# Mutating an antibody Fv against a ubiquitin-like domain-containing protein

The target is a ubiquitin-like domain-containing protein from Pancrustacea.

Target sequence: MSVYLMLRRMKITMFTDATESTKVSELKRIIQGLTKVEPDNQRLLTEDNRVMEDDCPLSDYGLTSATAKAQSPASLSLAFRMGKWRI

Starting Fv, numbered sequentially along each chain: VH: EVKLVESGGGLVKPGGSLKLSCAASGFTFSDYAYSWVRQSPEKRLEWVAEVMKDPNVTYYPDTVTGRFTISRDNAKNILYLEMSSLRSEDTAMYYCTRIKTLEGGNYVLEYWGQGTLVTVSA VL: DILLTQSPASLSASVGETVTITCRASENVKNDLAWYQQKQGKSPQLLVYNANKLAEGVPSRFSGSGSDTQFSLKINTLQPEDFGTYYCQHNFLLEQTFGGGTKLEIK

This is the structural model for those sequences.
Amino acid sequence: MSVYLMLRRMKITMFTDATESTKVSELKRIIQGLTKVEPDNQRLLTEDNRVMEDDCPLSDYGLTSATAKAQSPASLSLAFRMGKWRI
Amino acid sequence: EVKLVESGGGLVKPGGSLKLSCAASGFTFSDYAYSWVRQSPEKRLEWVAEVMKDPNVTYYPDTVTGRFTISRDNAKNILYLEMSSLRSEDTAMYYCTRIKTLEGGNYVLEYWGQGTLVTVSA
Amino acid sequence: DILLTQSPASLSASVGETVTITCRASENVKNDLAWYQQKQGKSPQLLVYNANKLAEGVPSRFSGSGSDTQFSLKINTLQPEDFGTYYCQHNFLLEQTFGGGTKLEIK
Repeated sequence: MSVYLMLRRMKITMFTDATESTKVSELKRIIQGLTKVEPDNQRLLTEDNRVMEDDCPLSDYGLTSATAKAQSPASLSLAFRMGKWRI
Repeated sequence: EVKLVESGGGLVKPGGSLKLSCAASGFTFSDYAYSWVRQSPEKRLEWVAEVMKDPNVTYYPDTVTGRFTISRDNAKNILYLEMSSLRSEDTAMYYCTRIKTLEGGNYVLEYWGQGTLVTVSA
Repeated sequence: DILLTQSPASLSASVGETVTITCRASENVKNDLAWYQQKQGKSPQLLVYNANKLAEGVPSRFSGSGSDTQFSLKINTLQPEDFGTYYCQHNFLLEQTFGGGTKLEIK
């Protein structure tokens, strides 16, 4: 039940995988390991700009193995708070 | 001895494709992250792709997203860069690099190969 | 994008002189700034990381300084093997950008 993601921030695109049951908070911890930005200073948004909630699984946002494939990953936006939220 | 050797460069026409390889030796390949950096004829350096220790985690600048794919084969100790839809602006010397992670999460490009030349010309 | 502006673009100096090269960031990159040396016909090599730390094997005549937006590389008592091109680089928040380079030529 792999879910393939394309995370966009500014002029950079990151590709990663997860599962349908992965919580948004878990994805933020992976990003923390790469960037050293605390999860509380991260914001993940769906393609239609809906802010994703920490306690929700990715499937709550329509991110499933059927919609987020390796050859057609789902697009999310990533913002960091550095005084203000910046995408 | 840490050794990184790029290959697969050459002359291609615009719109063409190439696959670069970087053979690694002298260290445990799976312990590191890697990147590709290119140097234009004007000597400007540009990072173009990175793959983490987890092979499923990759990232790219907008200049190459959708056209370039970095991958790694931990069994063969080879880093790859697949390039498609090549443009004249992609003409450069392509270096593979081994990443050193620093305390605090910063990182640097500690070891560089000798490079492989890609020329995109009509 | 966080832009890095190096100055000067080129510099001529004699063996034994002391030179300083600067790198300015358009936004605060903390101490996440590295310097690389590229000798003619060779690949770049790491000189300085975290703004002021020398990489292994780098002679003590090299020193890095600065933080946030203003950084410098100083080369004391220039040697013949020091000529080449020097690049600054940041990788702050996964964004990797190199400066345009400073070419150091021997008079």

All structures and outcomes here are computed predictions, and none has been checked by experiment.

## VH V57I, G104T and G105R with VL E95R

This mutant is predicted to impair binding severely. In the starting design, VH V57 grazes target F15 and T16, both VH glycines brush target K36, and VL E95 lightly touches target I12. The mutant cannot be placed reliably on the target, so contacts cannot explain the loss. The starting design remains the running best.

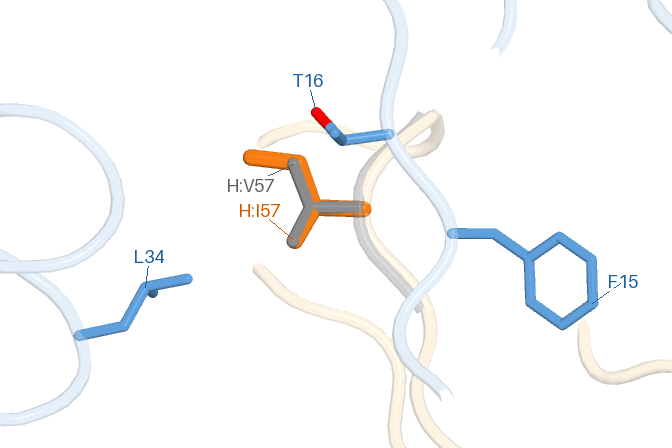
VH V57I, overlaid on the earlier design's pose, with the old side chain gray, the new one orange and target F15, T16 and L34 blue. Throughout, dashed lines are the polar contacts of just the one model drawn; the text goes by what most predictions agree on, which may be fewer bonds.

## VH V57A and G104T with VL L94K and E95D

The calculation strongly disfavors this combination, and it is dropped. VL L94 originally rests against target T35, while the other mutated positions make only glancing contact. Trading that leucine for a charged lysine may be costly, but the mutant has no dependable pose to inspect. VH G104T, shared with the previous mutant, is another possible cause.

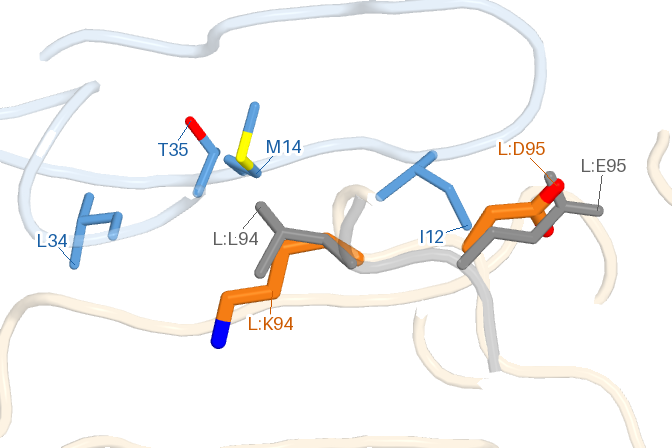
VL L94K and E95D with target I12, M14, L34 and T35.

## VH N56S and L109P

Predicted affinity increases with this pair. In CDR-H2, the smaller VH S56 keeps the asparagine's hydrogen bond to target D17 but gives up its packing there. VH residue 109, in CDR-H3, has no consistent target contact before or after.

Elsewhere, VL D32 gains a salt bridge to target K36, and VH D54 no longer sits near the like-charged target D17. Better charge pairing may explain the gain, though neither mutation can be credited alone. Both enter the running best.

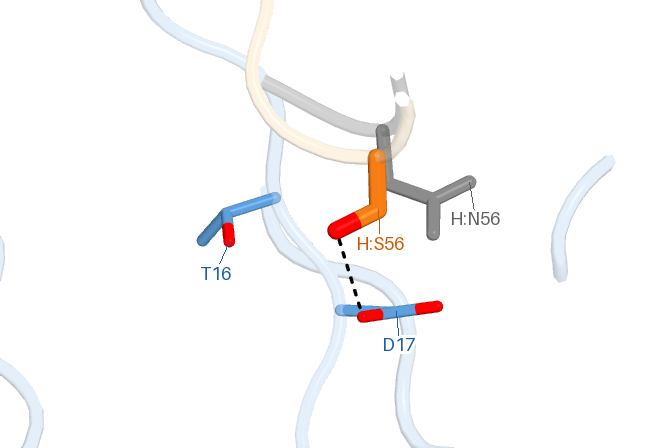
VH N56S beside target T16 and D17.

## VH S56T and V57I with VL N31D and F92Y

This mutant outperforms the running best in silico, and all its mutations carry forward. VH T56 retains the hydrogen bond to target D17 and, with its extra methyl group, restores packing there. VH I57 lies against target M14, as the valine had come to do. VL Y92 grazes target M82, where the phenylalanine had lost steady contact, and VL residue 31 stays disengaged. A snugger fit is plausible, but the individual contributions are unresolved.

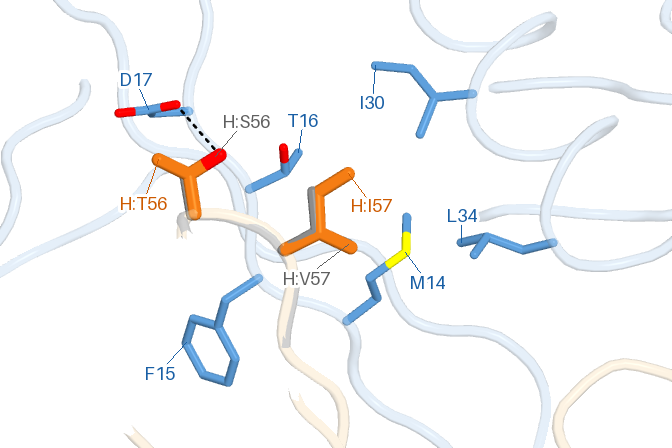
VH V57I and S56T with target M14, F15, T16, D17, I30 and L34.

## VL Y92W and L93D

Together, these mutations are expected to reduce affinity sharply. VL L93, in CDR-L3, nestles against target F80 and M82. Aspartate keeps the F80 contact and forms a salt bridge to target R9, but loses M82. VL W92 now leans on target K36, and VL L94 adds contacts with target R9 and I12.

These additions apparently cannot offset the loss, perhaps because a carboxylate pays to shed water beside nonpolar side chains. Neither mutation is kept.

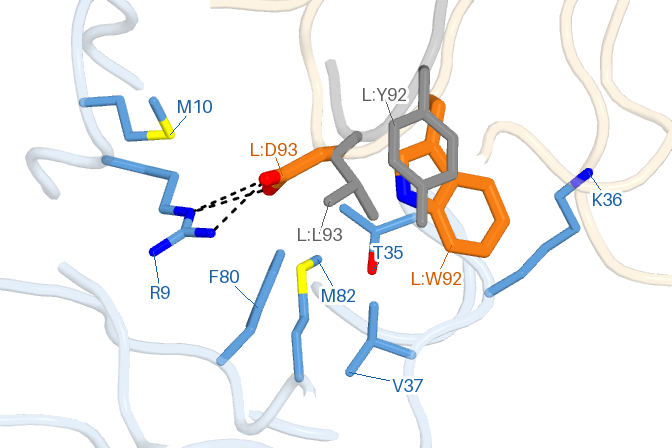
VL L93D and Y92W near target R9, K36, F80 and M82.

## VL L93A

Predicted affinity decreases steeply with this single mutation. Alanine still touches target F80 but no longer reaches target M82. With no added charge and no accompanying mutation, the result suggests that the leucine's nonpolar bulk itself matters. VL L93 stays.

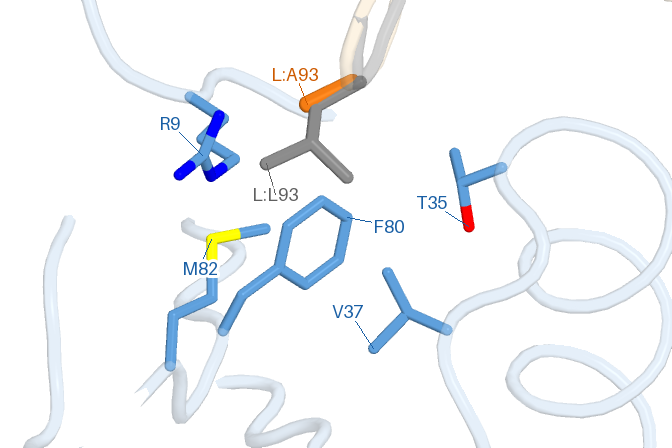
VL L93A with target R9, T35, V37, F80 and M82.

## VH T58L with VL V29I

The pair underperforms in silico and is set aside. VH L58 preserves the backbone hydrogen bond to target F15 and adds packing against that residue, while VL residue 29 has no lasting target contact in either form. The contacts do not explain the decline. One possibility is that β-branched threonine better supports the extended backbone that pairs with a target strand.

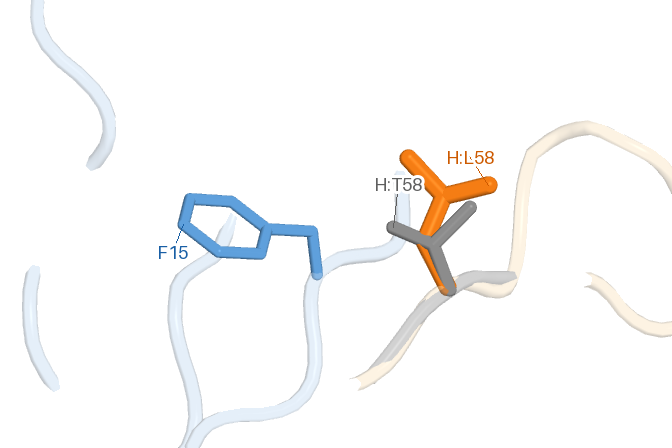
VH T58L beside target F15.

## VL L94G

This mutation is predicted to impair binding. VL L94 sits against L34 and T35 in a target helix, whereas glycine only skims target I12 and T35. New contacts, from VH I57 to target I30 and from VL E95 to target I12, do not make up the difference. Lost packing is the likely cost, possibly compounded by a more flexible loop. The running best keeps its leucine.

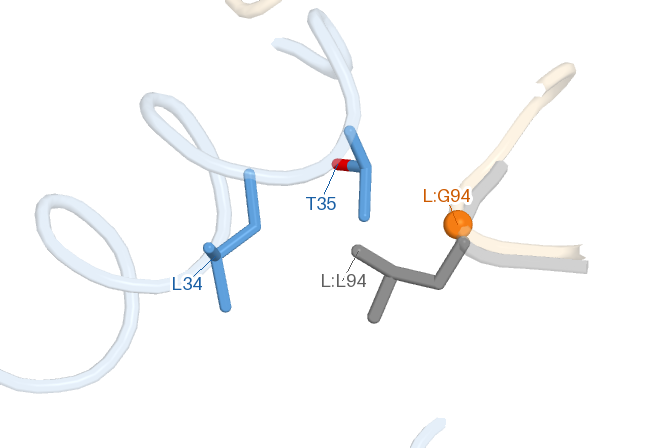
VL L94G next to target L34 and T35.

## VH E103S with VL L93K

This mutant is heavily disfavored by the calculation and is discarded. VH residue 103 only brushes target K36 before and after. VL K93 retains the contacts with target F80 and M82 and even adds target V37. Lysine's hydrocarbon stem can imitate leucine, but its charged tip probably suits this greasy patch poorly.

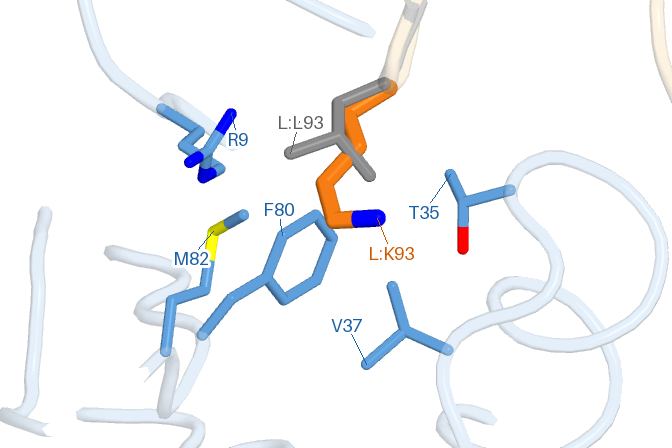
VL L93K among target R9, T35, V37, F80 and M82.

## VL Y92N and L93V

A large decrease in predicted affinity follows these mutations. VL N92 loses the light touch on target M82, and VL V93 leaves target F80 and M82, merely grazing target L34. Contacts around target L34 also rearrange: VL L94 lets go, VH I57 moves against it, and VH Y107 hydrogen-bonds to its backbone.

Valine may be too short to anchor the loop, although the asparagine could contribute too. The running best is unchanged.

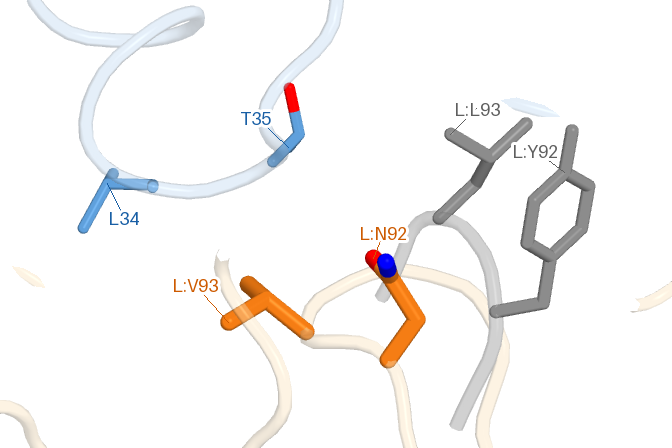
VL L93V and Y92N near target L34 and T35, with the old binder overlaid on the new pose.

## VH M52T

This mutation is expected to enhance affinity, and it joins the running best. VH M52 presses against target L34, whereas threonine hardly reaches it. The gain belongs to this mutation alone, yet the contacts do not account for it. The compact threonine might relieve crowding, or lose less freedom on binding than a long, flexible methionine.

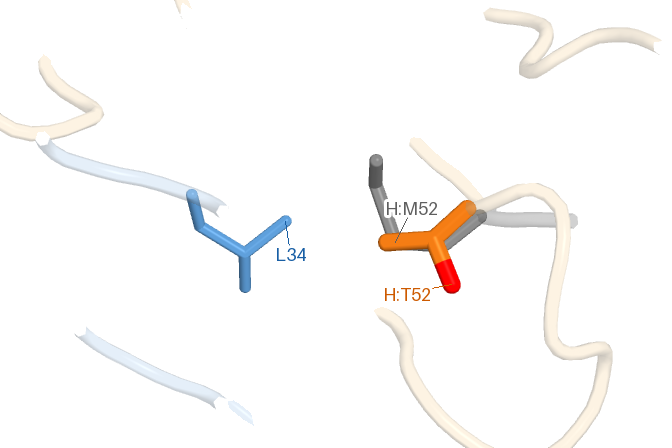
VH M52T beside target L34.

## VH N106E with VL L94V

The calculation disfavors this pair, and neither mutation is retained. VH N106 hydrogen-bonds to target K36, but glutamate loses that bond and only brushes target L34. The salt bridge from VL D32 to target K36 disappears too, so adding an acid near a lysine does not guarantee better charge pairing.

VL V94 maintains the contacts with target L34 and T35, and VH T65 gains one with target F15. Disruption around target K36 is a reasonable explanation, though the smaller valine may share responsibility.

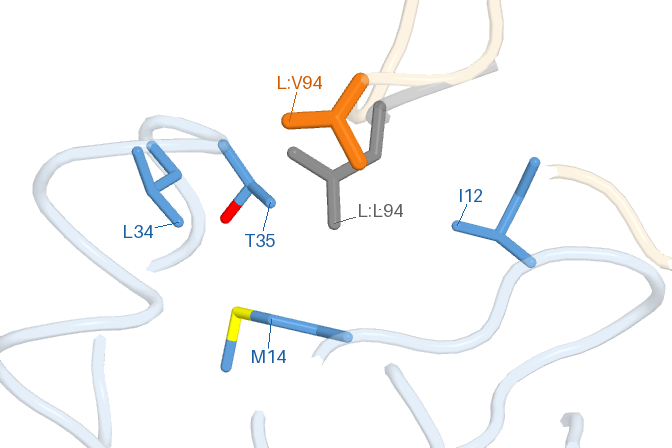
VL L94V with target I12, M14, L34 and T35.

## VH G104E with VL L93F

In silico, this mutant underperforms the running best, which stands. VL F93 covers target F80 and M82 as leucine does and also reaches target V37. VH E104 keeps a faint contact with target K36 but loses the glycine's brush with target T35, while VL D1 settles against target K11.

Nothing here clearly explains the decline. The rigid ring may fit less comfortably, or CDR-H3 may need glycine's backbone freedom.

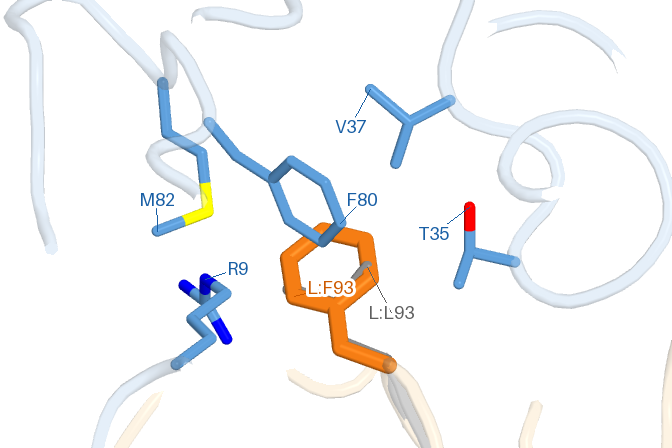
VL L93F with target R9, T35, V37, F80 and M82.

## VH I57L, T58G, G104K and N106G

These mutations are predicted to impair binding and are not carried forward. VH L57 keeps contact with target M14 and adds target T16, VH G58 preserves the backbone bond to target F15, and VH K104 just skims target K36. VL L94 picks up target I12 and M14.

However, VH G106 loses the asparagine's hydrogen bond to target K36, and VH T56 loses its own to target D17. Those losses, along with loops loosened by new glycines, may outweigh the added packing.

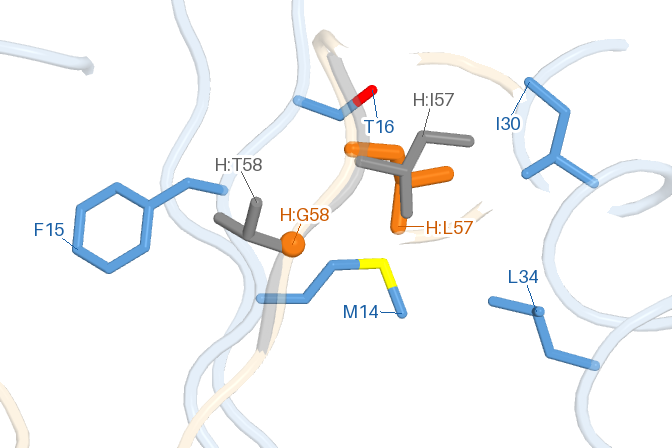
VH I57L and T58G with target M14, F15, T16, I30 and L34.

## VH T56H

Predicted affinity is essentially unchanged by this mutation. Histidine stays against target D17 without threonine's hydrogen bond, while VL D1 gains packing and a salt bridge with target K11. These changes may cancel, or the hydrogen bond may contribute little. The running best retains VH T56.

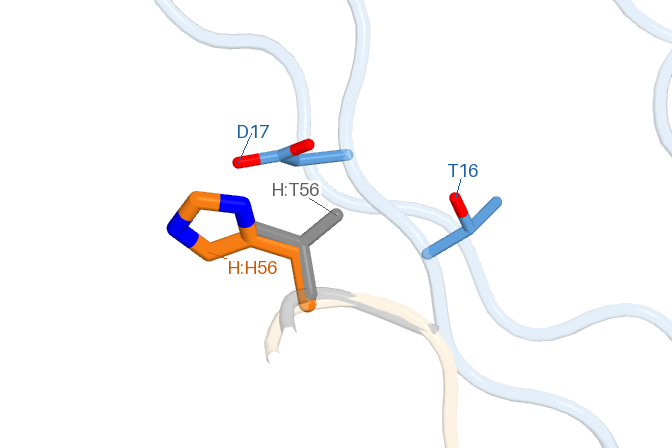
VH T56H beside target T16 and D17.

## The final design

The best design overall carries VH M52T, N56T, V57I and L109P with VL N31D and F92Y. The calculation strongly favors it over the start, and its interface is modelled with confidence.

Final sequences: VH: EVKLVESGGGLVKPGGSLKLSCAASGFTFSDYAYSWVRQSPEKRLEWVAEVTKDPTITYYPDTVTGRFTISRDNAKNILYLEMSSLRSEDTAMYYCTRIKTLEGGNYVPEYWGQGTLVTVSA VL: DILLTQSPASLSASVGETVTITCRASENVKDDLAWYQQKQGKSPQLLVYNANKLAEGVPSRFSGSGSDTQFSLKINTLQPEDFGTYYCQHNYLLEQTFGGGTKLEIK

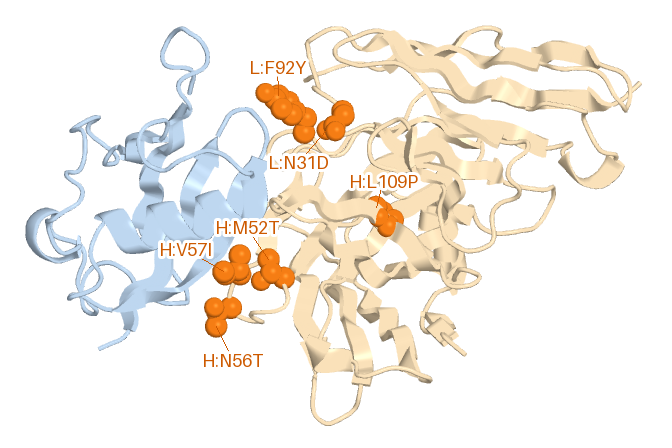
The final complex, with the target pale blue, the binder pale orange and side chains that differ from the start as orange spheres.

## What this target wants from a binder

The predictions favor a VH that runs along a target strand. VH T58, Y60 and D62 make backbone hydrogen bonds to target F15, T13 and K11, respectively, and VH D62 also forms a salt bridge with target R8. Bulky, largely nonpolar VH W47, I57 and Y59 cover target I12 and M14. Of these positions, only VH 57 and 58 are varied, so the others' importance is inferred from the structure. Nearby, threonine is preferred to methionine at VH 52, and threonine and histidine serve about equally at VH 56.

The clearest preference is for leucine at VL 93, against target F80 and M82. Alanine alone is very costly, and every combination bearing a charged residue, valine or phenylalanine there also falls behind. Leucine is likewise favored at VL 94, against target L34 and T35.

The favored design also gives the target's basic loop residues polar partners: VH N106 and VL D32 for target K36, and VL E27 for target R86. The predictions argue against shortening or charging the CDR-L3 leucines, disturbing the partners of target K36, or assuming that extra contacts alone make a better design.